# Mutating a minibinder against a bacterial DUF2000 family protein

The surface this binder covers is a short helix and the neighbouring loop on a bacterial DUF2000 family protein. A methionine, an isoleucine and an alanine form a small hydrophobic patch, bordered by lysines, an arginine, an aspartate and two amide side chains. The binder is a helical protein of 89 residues.

Target sequence: MKCVILINEELPLGLIANTSAVLAMSIGKKYDHLIGCDVEDQDGVIHPGITQIPIPLLKGNDELLKTIRTRILNKEVNDVYMIDFCNMAQKSKNYDQYMIRMKATPTEKLSYLGIGLCGPEKAVNKLTGSLPLLR

Starting binder: HRIPTSEELLELVAAEAEELGPDVKRLLAAIDGNASSDEEAKAVGEAVYQEFVEENAGIKDPERREEVNELFEIAQVLKLDVFRKRRAQ

Backbone model:
């Protein structure tokens, strides 16, 4: 199992952070076993479990994100879960706005702030192995 | 949760623009009352939408004007989808 998040590197820091958080929430719901057990520190304070695996953030741009989506939809790799955060999600003040905007928008007019990918390590590496970390 | 239908989403458009609800209903009714083909439904919807764009040109705040016009455009797209699906049955 390997999970990565691809982020449009031109986004301001706050949007990078929010986009990553939104994508990670959907990954965590899809793969709830990624969350480890609660832990106790030396003073006996309980800390809720966190993800058991790293989720590196990689540099991307809108054209690259669209290309990777197309490769997955065309089944160039198998068993890769894909979650996106697009311009219509960013524009929307609530989920009702998101739903109505998306229904009225052709796929080709969407642009992506980020995508999350989870699947077999070889499949994820085939799509993303050449991409640098977001610094 | 199942994916909402275009009919259900039209209700959300009307709620999003509460004060514009009667005008949205006028657009929807014009398509139902004046069209018997997909081509006629599109033509009717575009004509009524253009009337609203012209009326909305009087809105002083350009951001609000764009939001209102967007809501009517969304309503048109969703209604055409509903119209096409009913005719395909």
């Amino acid at each position: 199992m390997k999970c990565v998040i691809l982020i449009n590197e031109e986004l301001p820091l706050g949007l990078i952070a929010n986009t990553s958080a939104v994508l990670a929430m959907s990954i965590g719901k899809k793969y709830d076993h990624l969350i480890g057990c609660d832990v106790e520190d030396q003073d006996g304070v309980i800390h809720p479990g966190i993800t058991q695996i790293p989720i590196p953030l990689l540099k991307g741009n809108d054209e690259l994100l669209k290309t990777i989506r197309t490769r997955i939809l065309n089944k160039e790799v198998n068993d890769v879960y894909m979650i996106d955060f697009c311009n219509m999600a960013q524009k929307s003040k609530n989920y009702d706005q998101y739903m109505i905007r998306m229904k009225a928008t052709p796929t080709e007019k969407l642009s992506y702030l980020g995508i999350g990918l989870c699947g077999p390590e070889k499949a994820v590496n085939k799509l993303t192995g050449s991409l640098p970390l977001l610094r | 949760h199942r994916i909402p239908t275009s009919e259900e989403l039209l209700e959300l458009v009307a709620a999003e623009a509460e004060e514009l609800g009667p005008d949205v209903k006028r657009l929807l009714a014009a398509i139902d009352g004046n069209a018997s083909s997909d081509e006629e439904a599109k033509a009717v919807g575009e004509a009524v939408y253009q009337e609203f764009v012209e009326e909305n040109a009087g809105i002083k705040d350009p951001e609000r004007r764009e939001e209102v016009n967007e809501l009517f455009e969304i309503a048109q797209v969703l209604k055409l989808d509903v119209f096409r699906k009913r005719r395909a049955q």

All structures and effects described here are computed predictions, not measurements. Each design is made from, and compared with, the best one so far, called the parent. Mutations are always in the binder.

## Design 1: E16S and E70Q

E16, on helix 1, lies against target Q97 and hydrogen bonds to it, while E70, on helix 4, forms salt bridges with target K91 and R101. In the E16S/E70Q variant, the predicted interaction is greatly weakened.

The binder no longer has a reliable pose. Serine has less reach and glutamine has no charge, so either could be responsible. The parent stays.

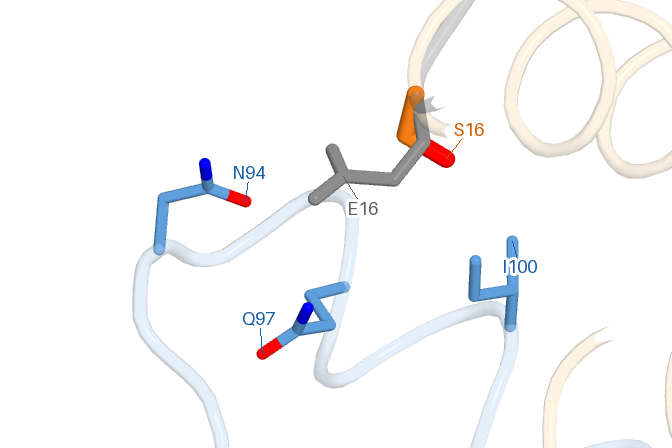
E16S near target N94, Q97 and I100, with the old side chain gray, the new one orange and target residues blue. Only one of the repeated predictions is pictured each time, with dashes for its possible hydrogen bonds; only those that persist from model to model count as bonds in the text.

## Design 2: S6D and L12Y

Both positions are on helix 1, where S6 grazes target K103 and L12 rests on target D96 and I100. In silico, the pair should lower affinity sharply.

No dependable complex emerges, and both mutations are dropped. Tyrosine may be too bulky, or aspartate may disturb its surroundings, but the effects cannot be separated.

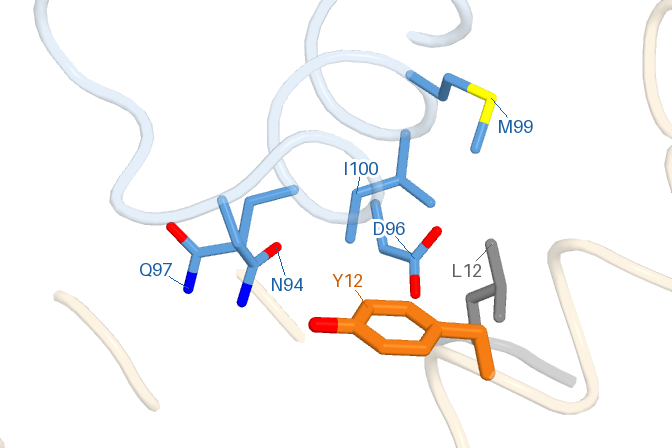
L12Y with target N94, D96, Q97, M99 and I100.

## Design 3: I74S

I74, on helix 4, sits against target I100, R101 and A104. With serine here, predicted affinity improves.

S74 only brushes those residues, but contacts appear elsewhere on the helix. Binder E67 now leans on target K93 and hydrogen bonds to target Q97, although binder R64 also comes near the like-charged K93. The smaller side chain may let helix 4 settle into a better position, which would explain why giving up a hydrophobic contact pays. I74S is carried forward.

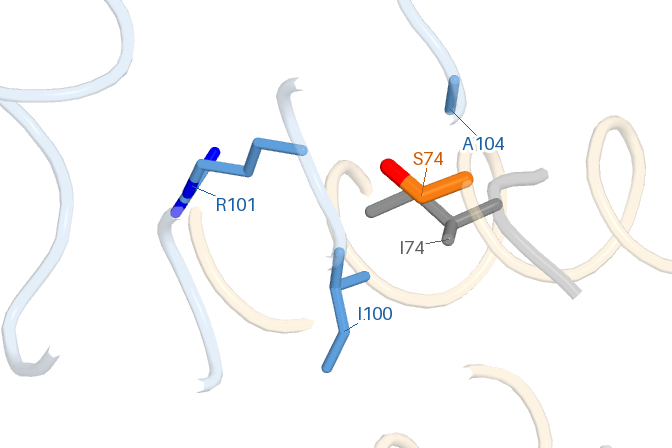
I74S facing target I100, R101 and A104.

## Design 4: K79A

K79 is also on helix 4 but makes no consistent contact with the target. In the K79A variant, the modelled interaction is weakened.

Alanine makes no contact either, yet binder E16 loses a hydrogen bond that it makes to target N94 in the parent. An indirect shift between the binder's helices is one possibility. K79 stays.

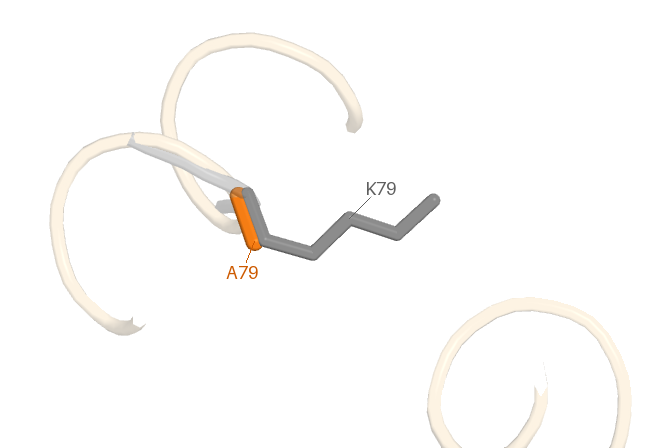
K79A, with no target residue close enough to draw.

## Design 5: V77Y

V77, on helix 4, rests on target A104. In silico, V77Y should leave affinity about where it is.

Tyrosine reaches target K103 as well as A104. There seems to be room for a ring, but the added contact brings no clear benefit, and the parent keeps valine.

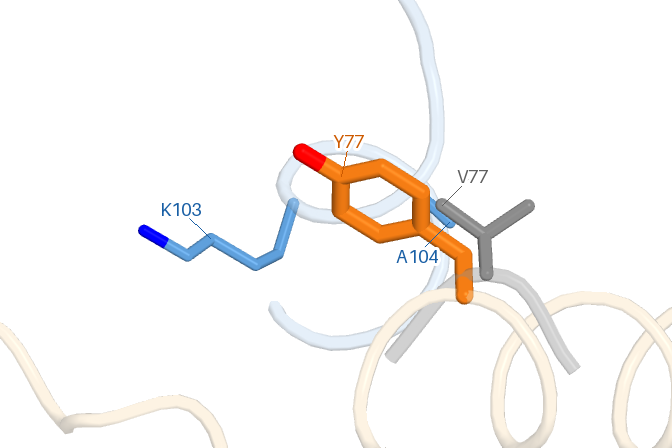
V77Y beside target K103 and A104.

## Design 6: L12F

This puts an aromatic ring in place of the helix 1 leucine that touches target D96 and I100. Predicted affinity worsens.

F12 keeps both contacts and adds target M99. Touching more residues does not guarantee a better fit, and a rigid ring may suit this spot less well than leucine. That would also agree with the earlier design containing L12Y. Leucine stays.

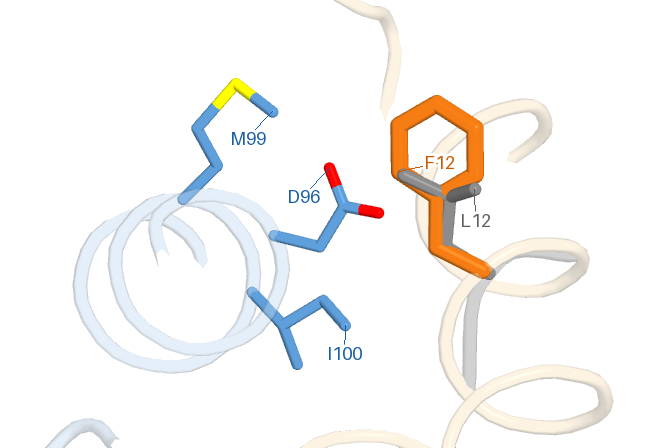
L12F with target D96, M99 and I100.

## Design 7: E67F

In the parent, E67 on helix 4 lies along target K93, forms a salt bridge with it and hydrogen bonds to target Q97. In the E67F variant, the computed interaction is weakened.

Phenylalanine rests on Q97 but can make neither polar bond. Binder L12 also loses its contact with target I100, and binder R64 moves away from K93. Relief of that repulsion apparently does not cover the losses, so E67 stays.

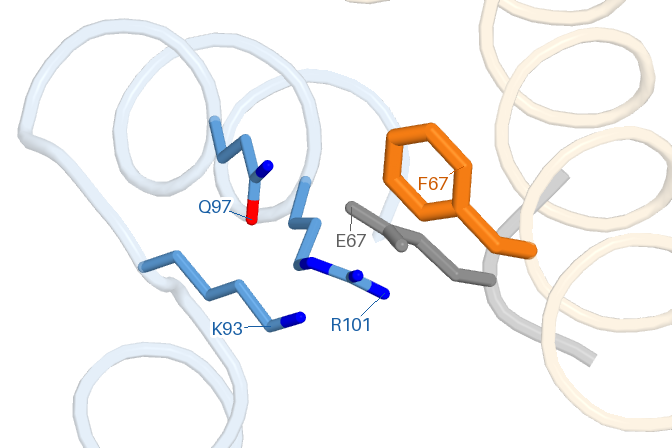
E67F near target K93, Q97 and R101.

## Design 8: E16V and E70R

E16 hydrogen bonds to target N94 and Q97 and lies against both Q97 and the like-charged D96. E70 pairs with target K91 and R101. In silico, the two mutations should lower affinity greatly.

The binder cannot be placed with confidence. Arginine would face two positive charges, and the valine side chain cannot hydrogen bond. Both are plausible causes, and neither mutation is kept.

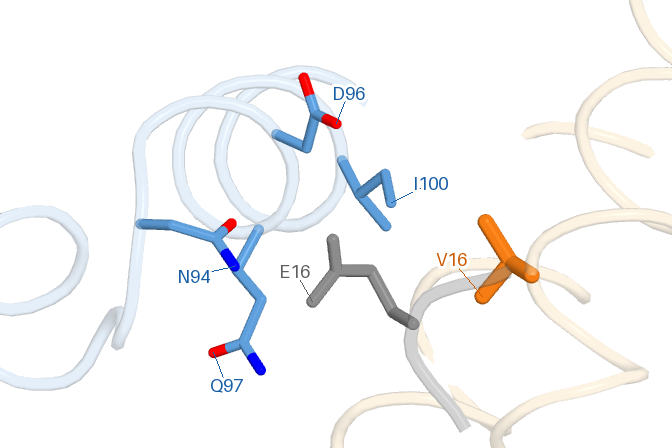
E16V laid onto the parent's pose, with target N94, D96, Q97 and I100.

## Design 9: S74T

S74 lightly touches target I100, R101 and A104, and threonine adds one methyl group to it. Predicted affinity falls steeply.

There is no trustworthy pose to inspect. Branching next to the backbone might obstruct close approach, but the larger, similarly branched isoleucine does form an interface in the starting design. The size of this drop is therefore unexplained. Serine stays.

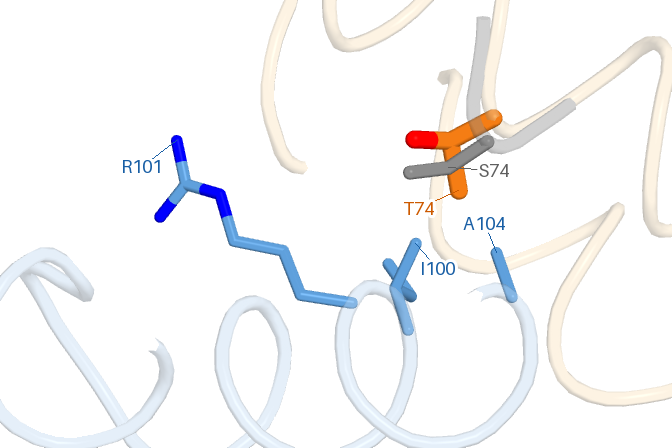
S74T facing target I100, R101 and A104.

## Design 10: E16L

This time E16, with its hydrogen bonds to target N94 and Q97 and its contact with target D96, is mutated alone. In the E16L variant, the predicted interaction is much weaker.

Leucine retains only a contact with Q97. The hydrogen bonds seem to be worth more than any relief from removing a negative charge beside D96. The parent is unchanged.

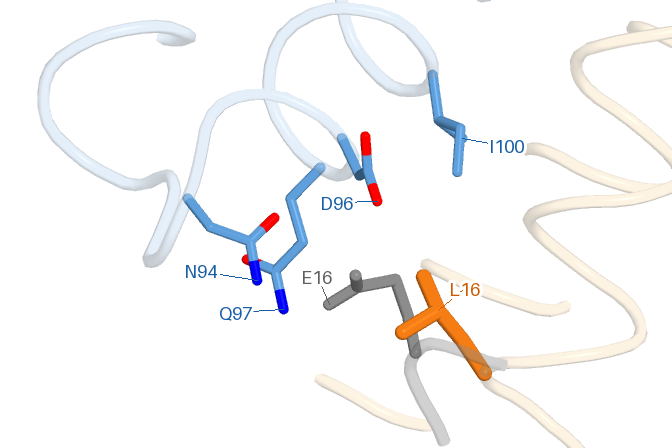
E16L among target N94, D96, Q97 and I100.

## Design 11: S6R

S6, early in helix 1, makes only glancing contact with target K103. In silico, S6R should lower affinity by a wide margin.

The pose becomes uncertain. A long, positive side chain could crowd or repel K103. Since the design containing S6D also fares badly, there is no evidence that the opposite charge would help. S6 stays.

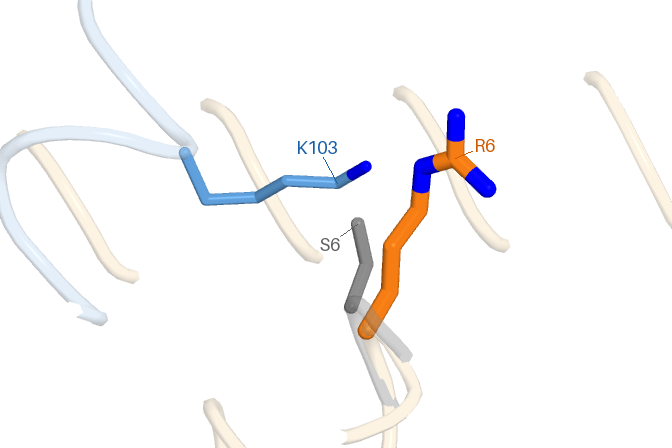
S6R next to target K103.

## Design 12: L9Q

L9, on helix 1, nestles against target M99, I100 and K103. With glutamine in its place, expected affinity is far worse.

No convincing pose remains. Glutamine is similar to leucine in size, so the likely problem is polarity: an amide gives up water to enter a hydrophobic patch and finds few partners there. Leucine is retained.

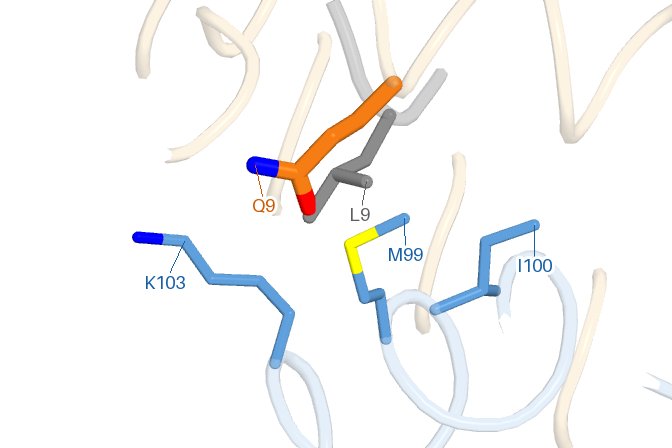
L9Q with target M99, I100 and K103.

## Design 13: E67Q

This mutation keeps the shape of E67 but removes the charge from a side chain that bonds to target K93 and Q97. In the E67Q variant, the modelled interaction is weakened.

Q67 only skims K93, with both the salt bridge and the hydrogen bond gone. Taken with E67F, this suggests that the negative charge holds the side chain in place. E67 stays.

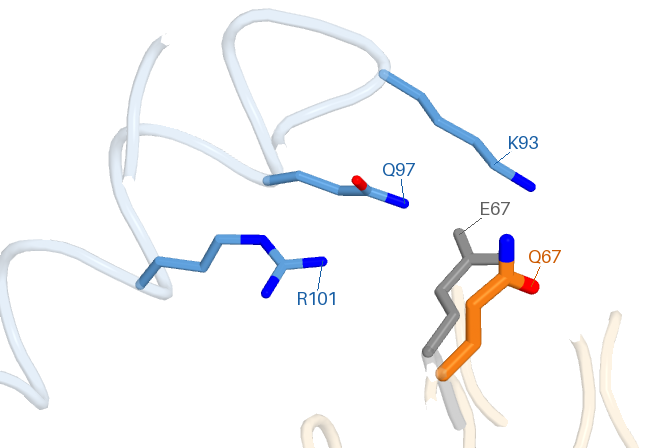
E67Q near target K93, Q97 and R101.

## Design 14: E70D

E70 forms salt bridges with target K91 and R101, and aspartate offers the same charge on a side chain one carbon shorter. In silico, E70D should raise affinity.

D70 makes the same salt bridges, so the contacts alone do not explain the gain. The shorter side chain may position the charge better or lose less freedom on binding. E70D joins I74S in the parent.

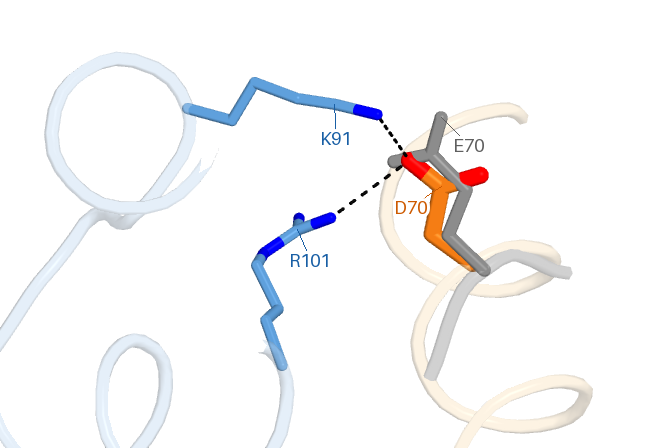
E70D with target K91 and R101.

## Design 15: E16Y

In the new parent, E16 hydrogen bonds to target N94 and lies against target D96 and Q97. With tyrosine here, predicted affinity declines.

Y16 keeps the N94 bond and the Q97 contact but no longer touches D96. Retaining a hydrogen bond may be why it costs less than leucine, though the two have different parents. Glutamate stays.

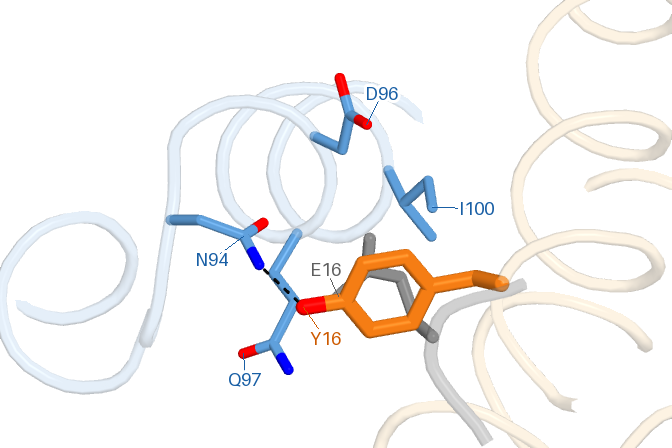
E16Y among target N94, D96, Q97 and I100.

## Design 16: S74E

The serine that skims target I100, R101 and A104 becomes a longer, acidic residue. In the S74E variant, the computed interaction is greatly weakened.

E74 presses against all three and forms a salt bridge with R101. However, binder E16 loses its bond to target N94 and its closeness to target D96, and binder R64 moves away from target K93. The likely reading is that glutamate wins local contacts by displacing the rest of the binder. S74 stays.

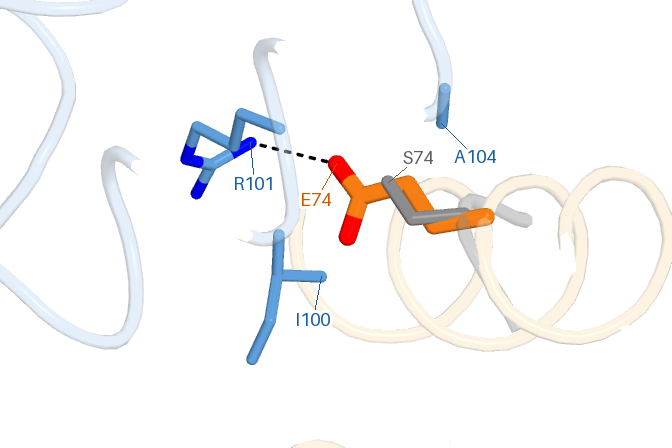
S74E facing target I100, R101 and A104.

## Design 17: D23F and L28I

D23 and L28 are on helix 2, and neither is in steady contact with the target. With both mutated, predicted affinity improves.

F23 and I28 do not engage the target either, so the contacts give no explanation. An effect on the binder's own fold is possible, and neither mutation can be credited alone. Both are kept.

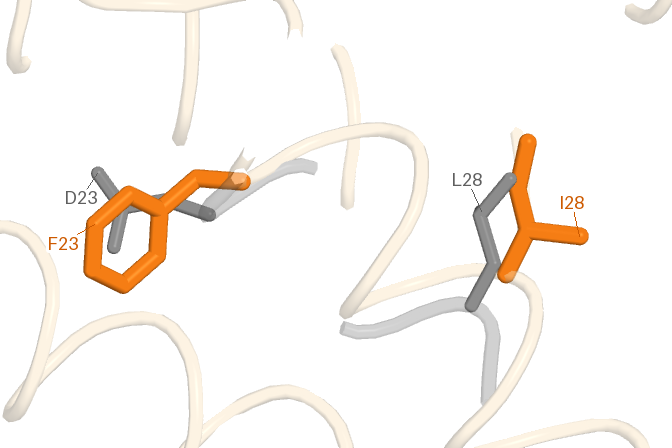
D23F and L28I, with no target residue close enough to draw.

## The final design: D23F, L28I, E70D and I74S

Design 17 is the best overall and is predicted to bind far better than the starting binder, with a confidently modelled interface.

Final sequence: HRIPTSEELLELVAAEAEELGPFVKRLIAAIDGNASSDEEAKAVGEAVYQEFVEENAGIKDPERREEVNDLFESAQVLKLDVFRKRRAQ

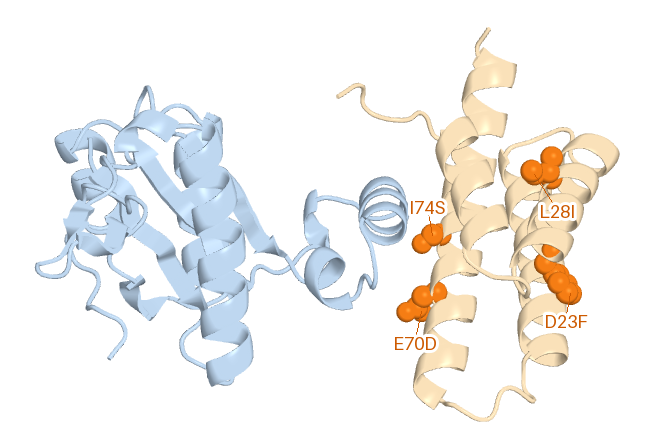
The whole final complex, with the target pale blue, the binder pale orange and side chains that differ from the start as orange spheres.

## What this target wants from a binder

The predictions favor aliphatic side chains over the hydrophobic patch. Binder P4, L9, L12 and V13 cover target M99 and I100, while binder L71 rests on target Q97 and R101, and binder V77 and L78 meet target A104 and K103. Leucine is preferred to glutamine at position 9 and to phenylalanine at 12, whereas 77 accepts tyrosine without clear gain.

Around that patch, they favor three acidic binder residues: E16 to hydrogen bond with target N94 and Q97, E67 to engage target K93 and Q97, and D70 to bridge target K91 and R101. At binder position 74, the small serine does better than isoleucine, threonine or glutamate.

They argue against hydrophobic or aromatic replacements for E16, removing the charge at 67 and putting arginine at 6. Away from the interface, they favor keeping K79 and taking F23 and I28 together. Above all, they discourage adding a local contact at the cost of the polar bonds elsewhere in the interface.